The target was VapC, a bacterial ribonuclease of the kind found in toxin–antitoxin systems. Its site was mostly helical, with adjoining loops, and the binder was a 115-residue nanobody.

Target sequence: MILVDSRGWIEYLAGRPKAGRFASYIEGREPLLVCAIEIYEVYKVIRRDISEERAVEAVSALRRATIAPVDEPLALEAADLSLTHGLAMADSLVYATARRFRAKLVTGDADFEGLAAPSSSADPRRTPHGGQSKRGALYG

Starting nanobody: EVQLVESGGGLVQAGESLRLSCAASGSISGFNTVGWYRQPPGKQREGVAAIFMFGGKYYAESVKGRFAISKANAKNTVYLQMNSLRPEDTAVYYCKVSRDLRTYWGQGTQVTVSS

The predicted pose of the binder on its target:
Amino acid sequence: MILVDSRGWIEYLAGRPKAGRFASYIEGREPLLVCAIEIYEVYKVIRRDISEERAVEAVSALRRATIAPVDEPLALEAADLSLTHGLAMADSLVYATARRFRAKLVTGDADFEGLAAPSSSADPRRTPHGGQSKRGALYG
Amino acid sequence: EVQLVESGGGLVQAGESLRLSCAASGSISGFNTVGWYRQPPGKQREGVAAIFMFGGKYYAESVKGRFAISKANAKNTVYLQMNSLRPEDTAVYYCKVSRDLRTYWGQGTQVTVSS
């Protein structure tokens, strides 16, 4: 199960330089997980910076993933992770969601990715486009 | 469901051009990504070009500067302009679209470039 953070979704939708890396996960065969706070962040950023029409389209795309709600246990876990790791609220909710569902967290933020993927199966080196060195992590 | 039909493939000489077309059932303005992949003989399918939801484009290094992807939303069609073709561009070319995070593939069109 794959969880792409809000910045990764925006990179993908806009076709920015790292879009191919995020596309390999988003358009891959593994089930997608989205934290409800990511819907808030993606909608708000795109509505502010582009248009409401584009923001609605982006949210429509995210709805095809499994949407994880922010409930009280998750909120408490996220608060603890925020204090422990110095994470902003949204990042802590995303990280807590990835932990609850044992999802692979995919992000462009090296510090945030390091927290989510320290397991023995994780590649200690990055691919040229992110935290996977395996051939399936790259677009194309 | 989305149906995709490719056309415009064929046999050409090295250095010539071809334009591939992909007609989609329904509006392509609602797709997350539209793109082209190819499968060379005896090799795995590889990405060639894509247009992302907000208009950003991707090209594989092997085709950059020679190929151009475009779309015509009014015609529900994606194009691949292939210039300065080389024998190594010989492949079955597939149209791919992503809609609501689901991937749809066309049937493929053969492109053969002779030396």
């Amino acid at each position: 199960m794959i969880l792409v953070d809000s910045r990764g979704w925006i990179e993908y939708l806009a076709g920015r330089p790292k879009a191919g890396r995020f596309a390999s996960y988003i358009e891959g065969r593994e089930p997608l997980l989205v934290c409800a706070i990511e819907i808030y962040e993606v909608y708000k950023v795109i509505r502010r910076d582009i248009s409401e029409e584009r923001a609605v389209e982006a949210v429509s795309a995210l709805r095809r993933a499994t949407i994880a709600p922010v409930d009280e246990p998750l909120a408490l876990e996220a608060a603890d992770l925020s204090l422990t790791h110095g994470l902003a609220m949204a990042d802590s909710l995303v990280y807590a969601t990835a932990r609850r569902f044992r999802a692979k967290l995919v992000t462009g933020d090296a510090d945030f990715e390091g927290l989510a993927a320290p397991s023995s199966s994780a590649d200690p080196r990055r691919t040229p486009h992110g935290g996977q060195s395996k051939r399936g992590a790259l677009y194309g | 469901e989305v149906q995709l039909v490719e056309s415009g493939g064929g046999l050409v000489q090295a250095g010539e051009s071809l334009r591939l077309s992909c007609a989609a059932s329904g509006s392509i303005s609602g797709f997350n990504t539209v793109g082209w992949y190819r499968q060379p003989p005896g090799k795995q399918r590889e990405g060639v070009a894509a247009i992302f939801m907000f208009g950003g484009k991707y090209y594989a290094e092997s085709v950059k500067g020679r190929f151009a992807i475009s779309k015509a939303n009014a015609k529900n069609t994606v194009y691949l302009q292939m210039n300065s073709l080389r024998p190594e561009d010989t492949a079955v070319y597939y149209c791919k679209v992503s809609r609501d995070l689901r991937t749809y593939w066309g049937q493929g069109t053969q492109v053969t470039v002779s030396s």

The site combined nonpolar target residues, including Trp9, Tyr12, Leu13, Ile46 and Ile50, with a Gly15–Pro17 loop and charged residues such as Glu27 and Arg64. Numbering is sequential along each chain, without an antibody scheme. All structures and binding effects here were computed, and none was measured. Each design was made from the incumbent, the best so far, and compared with it.

## Design 1

F52L+L101V was far inferior by the score. In the starting binder, Phe52 of CDR2 lay against target Tyr12, Gly15 and Ala19, while Leu101 of CDR3 met target Trp9, Leu32, Arg64 and Ala65. Both replacements were smaller and may have underfilled these surfaces, but no reliable pose emerged.

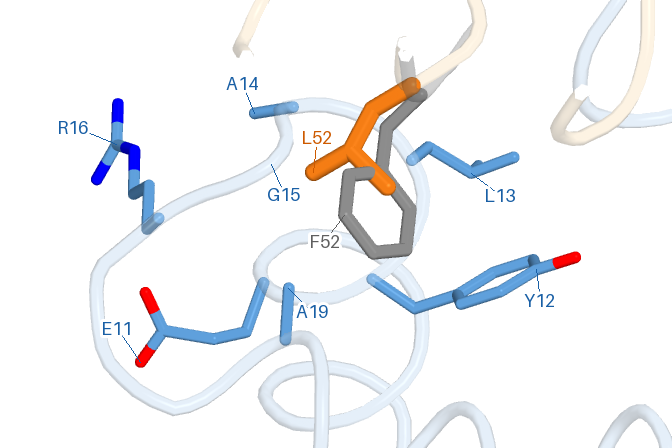
F52L laid onto the earlier pose near target Tyr12, Gly15 and Ala19, with the old side chain gray, the new orange and target residues blue. Only one of the repeated predictions is pictured each time, with dashes for its possible hydrogen bonds; some don't hold up in repeat predictions, and the text doesn't count them.

## Design 2

F54L+G56D was predicted to be severely damaging. In CDR2, Phe54 had nestled among target Leu13, Ala14, Ile46, Ile50 and Arg54, and Gly56 had grazed target Ala14 and Gly15. The variant could not be placed with confidence, leaving the cause unresolved.

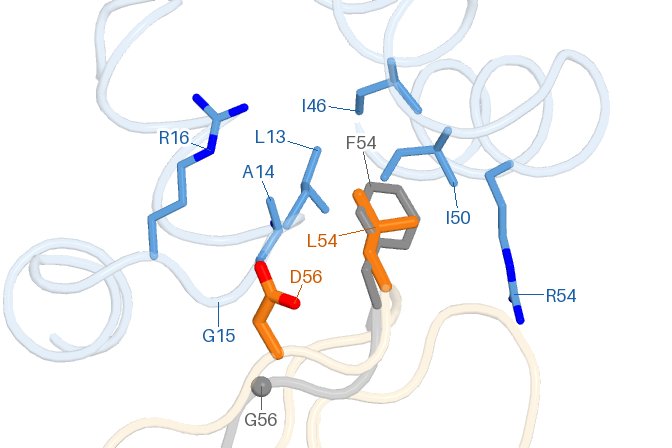
F54L+G56D near target Leu13, Ala14, Gly15, Ile46 and Ile50.

## Design 3

With F54L+Y58R, predicted affinity increased greatly, and this design became the incumbent. Leu54 kept phenylalanine's contacts, including a backbone hydrogen bond to target Leu13. In CDR2, Tyr58 had made no lasting contact, whereas the long, flexible Arg58 reached target Gly15 and Pro17, a plausible source of the gain. Leucine's fit here cast suspicion on Asp56 in design 2.

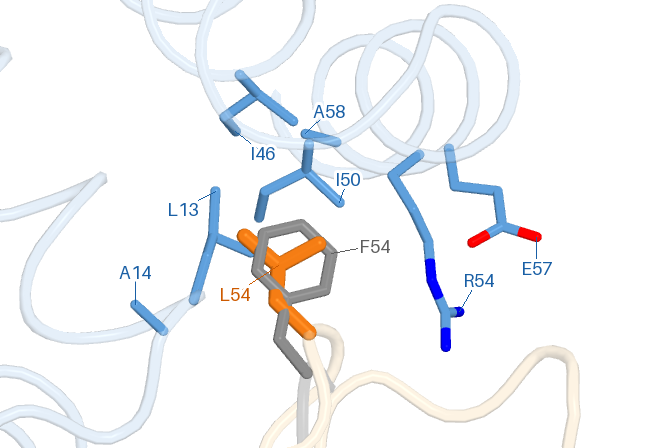
F54L among target Leu13, Ala14, Ile46, Ile50 and Arg54.

## Design 4

V34A+M53L was expected to reduce affinity. Leu53 in CDR2 preserved methionine's contacts with target Leu13 and Glu57 and added target Ala58. Neither valine nor alanine at CDR1 position 34 steadily touched the target. The contacts did not explain the loss, though Ala34 may have loosened the nanobody's own packing.

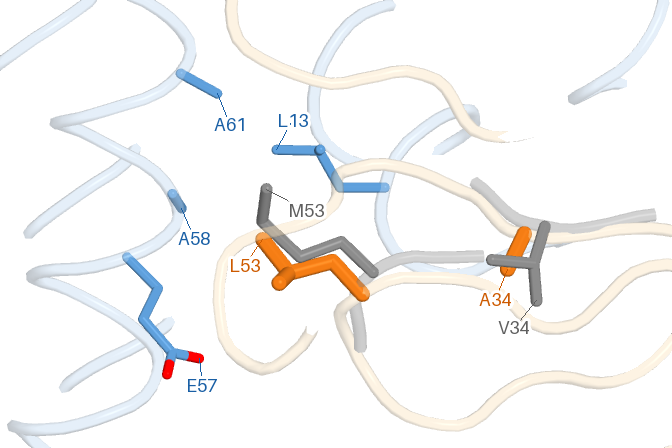
M53L+V34A, with target Leu13, Glu57, Ala58 and Ala61.

## Design 5

N32L+K57I was superior by the score and was carried forward. In CDR1, Asn32 had only brushed target Tyr12 and Ala61; Leu32 settled against both, as suits a nonpolar side chain beside a ring and a methyl group. In CDR2, Ile57 gave up lysine's faint contact with target Gly15. The new packing probably helped, although neither edit was tested alone.

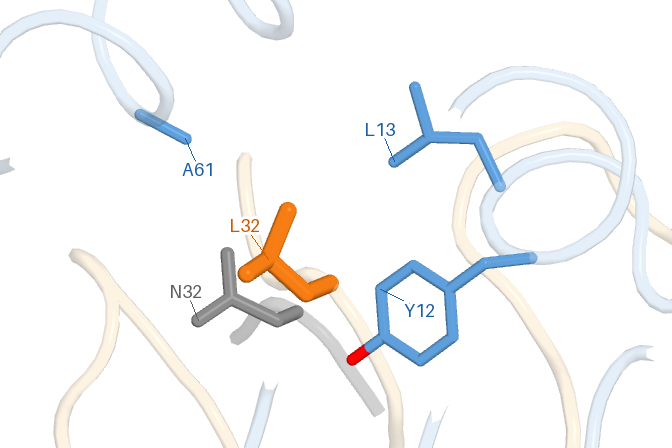
N32L beside target Tyr12, Leu13 and Ala61.

## Design 6

Predicted affinity decreased with G56A+D100E. In CDR3, Glu100 added a salt bridge to target Arg64, which aspartate had simply rested against. However, Ala56 lost glycine's backbone hydrogen bond to target Ala14, and binder Phe52 traded target Tyr12 for Ala14. Disturbing CDR2 may have cost more than the charge pair returned.

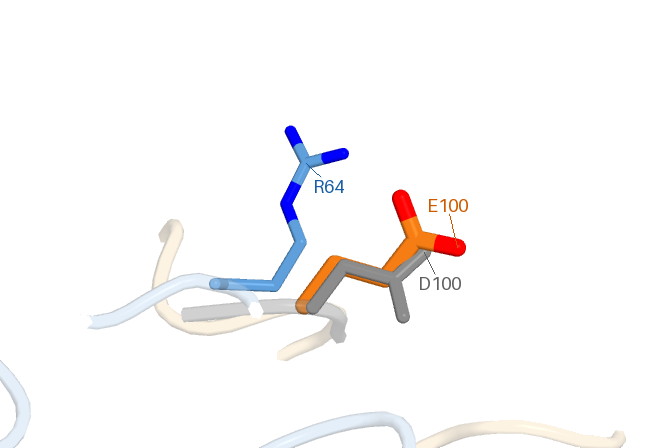
D100E beside target Arg64.

## Design 7

L32I+F52H was predicted to be damaging. Ile32 retained leucine's contacts. His52 hydrogen-bonded to target Tyr139 and the backbone of Tyr12, but lacked phenylalanine's packing against Tyr12 and Ala19. Binder Thr33 also lost its hydrogen bond to target Glu27, so the new polar contacts may only have replaced older interactions.

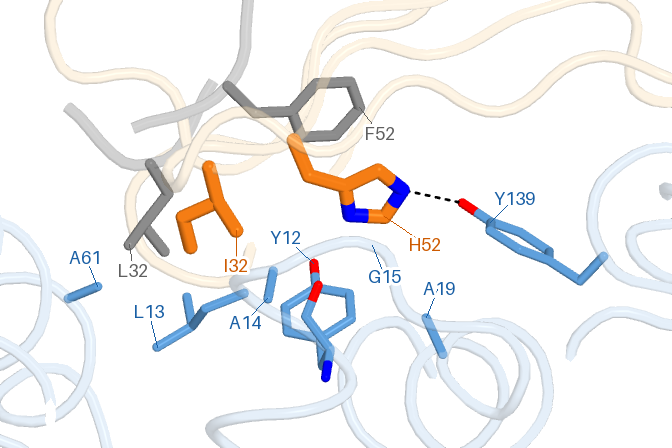
F52H+L32I near target Tyr12, Gly15, Ala61 and Tyr139.

## Design 8

L32I+R58K was expected to reduce affinity sharply. Lys58 touched target Gly15 as arginine had, and Ile32 added target Leu13, but the bond from binder Thr33 to target Glu27 vanished again and binder Phe52 left target Tyr12. Both isoleucine designs lost ground, hinting at unfavorable branching near the backbone. The larger drop here suggested that arginine supplied more than charge.

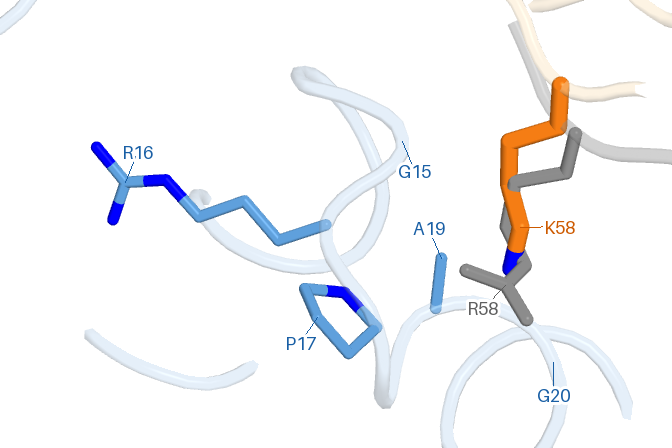
R58K beside target Gly15, Arg16 and Pro17.

## Design 9

M53L+S98A was predicted to be advantageous and became the incumbent. Leu53 kept methionine's contacts and added target Arg54. In CDR3, Ala98 surrendered serine's hydrogen bond to target Glu27 but stayed against it, while binder Thr103 gained contact with Glu27 and Leu101 with target Ala61. Closer packing apparently outweighed the lost bond, and Ala34 became the likelier liability in design 4.

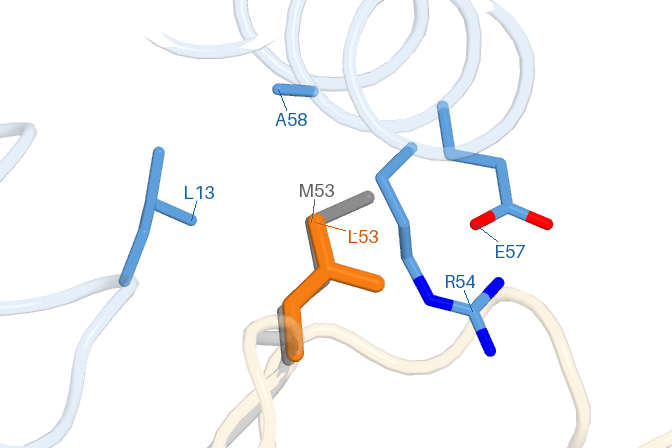
M53L among target Leu13, Arg54, Glu57 and Ala58.

## Design 10

S29A+G56N was inferior by the score. CDR1 position 29 remained marginal with either side chain. Asn56 hydrogen-bonded to the backbone of target Gly15, which glycine had only skimmed, but binder Phe52 lost target Tyr12 and Ala19, and binder Thr33 lost its bond to target Glu27. The added bulk may have displaced neighboring contacts.

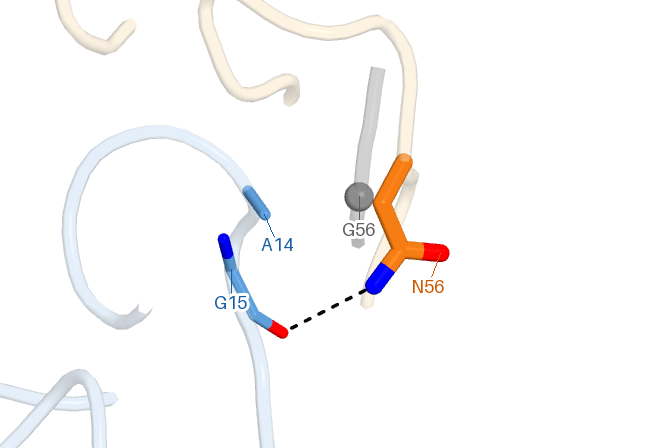
G56N beside target Ala14 and Gly15.

## Design 11

For L32Q+G56N, predicted affinity decreased. Gln32 kept leucine's contacts, added target Leu13 and hydrogen-bonded to target Tyr12, while Asn56 bonded to the backbone of target Ala14. Binder Phe52 and Thr33 suffered the same losses as in design 10, implicating the shared asparagine.

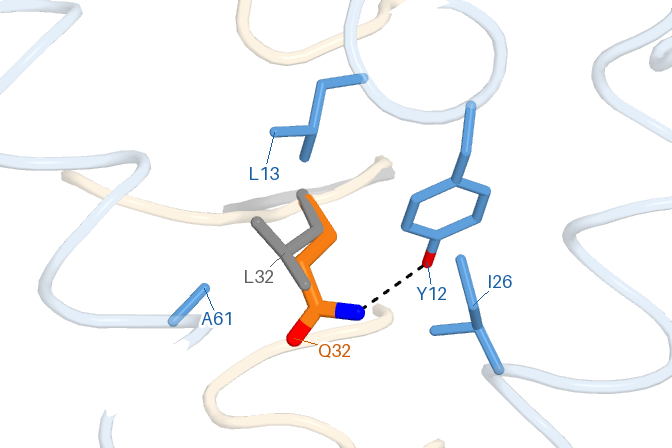
L32Q near target Tyr12, Leu13, Ile26 and Ala61.

## Design 12

F52L+K96Y was predicted to be highly damaging. It removed both the ring lying against target Tyr12 and the salt bridge from Lys96 of CDR3 to target Glu27. As in design 1, which shared Leu52, no dependable pose was found, suggesting that position 52 needed a ring.

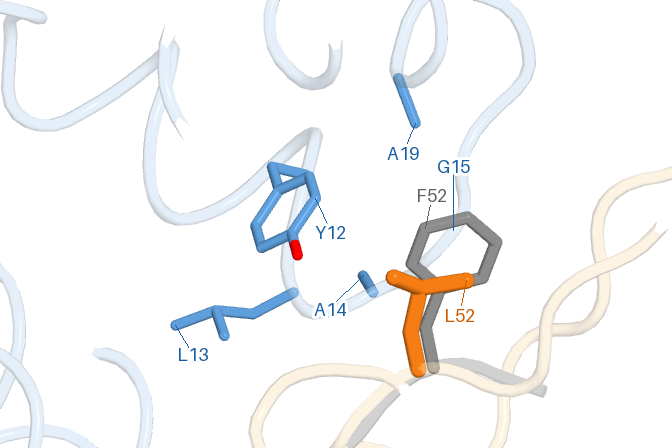
F52L near target Tyr12, Gly15 and Ala19.

## Design 13

G56N+D100N was expected to reduce affinity. Asn56 bonded to the backbones of target Ala14 and Gly15, and Asn100 stayed against target Arg64 without aspartate's complementary charge. The pose shifted, and binder Phe52, Leu101 and Thr103 lost target Tyr12, Ala61 and Glu27, respectively. Once more, extra hydrogen bonds seemed poor compensation for packing.

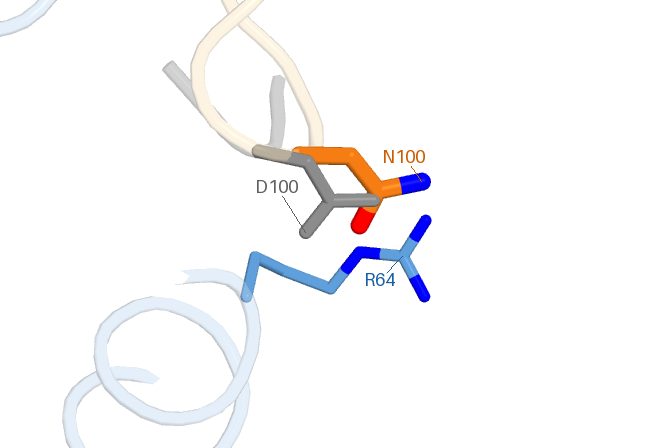
D100N beside target Arg64, with the old binder laid onto the new pose.

## Design 14

S29K+F52H was predicted to be tolerated, with essentially no change, and the incumbent stayed. Where Ser29 had been marginal, Lys29 formed a salt bridge with target Glu53. His52 again exchanged packing against target Tyr12 and Ala19 for hydrogen bonds to Tyr12 and Tyr139. The edits may have offset each other, or both may have been nearly neutral.

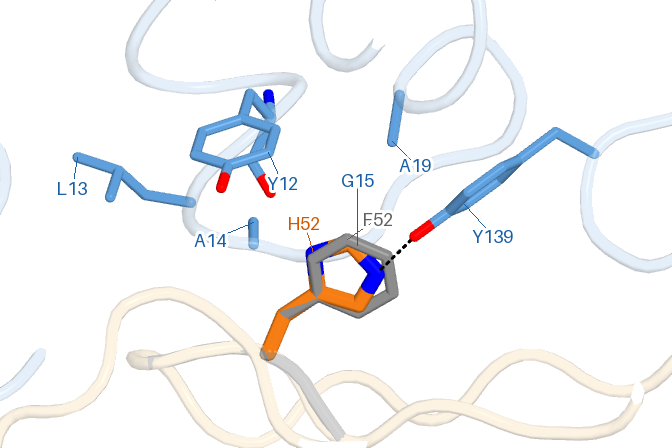
F52H near target Tyr12, Gly15 and Tyr139, with the old binder laid onto the new pose.

## Design 15

L32S+D100N was inferior by the score. Ser32 hydrogen-bonded to target Tyr12 but lost leucine's contact with target Ala61, which binder Leu101 also left. Asn100 remained against target Arg64. Reduced nonpolar coverage, the missing charge, or both could have been responsible.

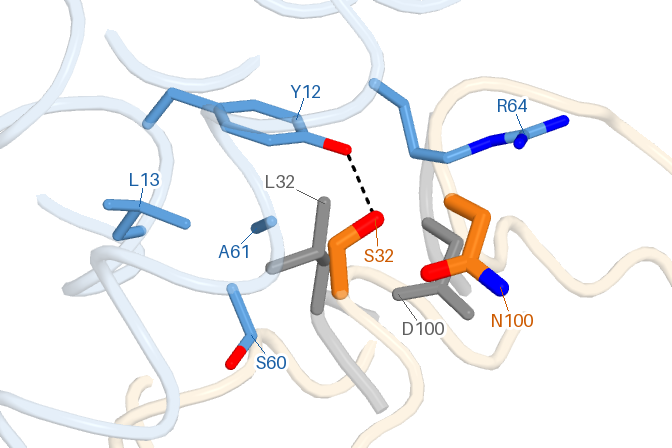
L32S+D100N near target Tyr12, Ala61 and Arg64.

## What the predictions favored

Design 9 was the overall best, carrying N32L+M53L+F54L+K57I+Y58R+S98A. It was far superior to the start by the score, with a confidently modelled interface.

Final nanobody: EVQLVESGGGLVQAGESLRLSCAASGSISGFLTVGWYRQPPGKQREGVAAIFLLGGIRYAESVKGRFAISKANAKNTVYLQMNSLRPEDTAVYYCKVARDLRTYWGQGTQVTVSS

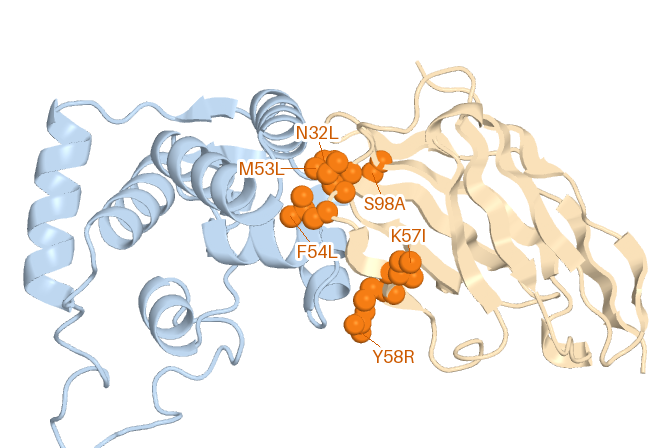
The final complex, with the target pale blue, the binder pale orange and side chains differing from the start as orange spheres.

The predictions favored nonpolar coverage around target Tyr12 and Leu13. Binder Leu32 spanned target Tyr12 and Ala61, while binder Leu53 and Leu54 combined packing with backbone hydrogen bonds to target Leu13. Binder position 52 appeared to need a ring, with phenylalanine retained and histidine tolerated in one pairing. Binder Arg58 suited the target's Gly15–Pro17 loop, and Leu101 covered target Trp9 and its neighbors. Around target Glu27, the favored binder offered Lys96 for charge, Thr33 for a hydrogen bond and a small Ala98; its Asp100 faced target Arg64.

Since edits always came in pairs, individual effects remained inferences. The predictions argued against replacing binder Gly56, against leucine at 52 or lysine at 58, and against isoleucine or polar side chains at 32. Added hydrogen bonds and salt bridges brought no predicted gain when established packing was lost alongside them.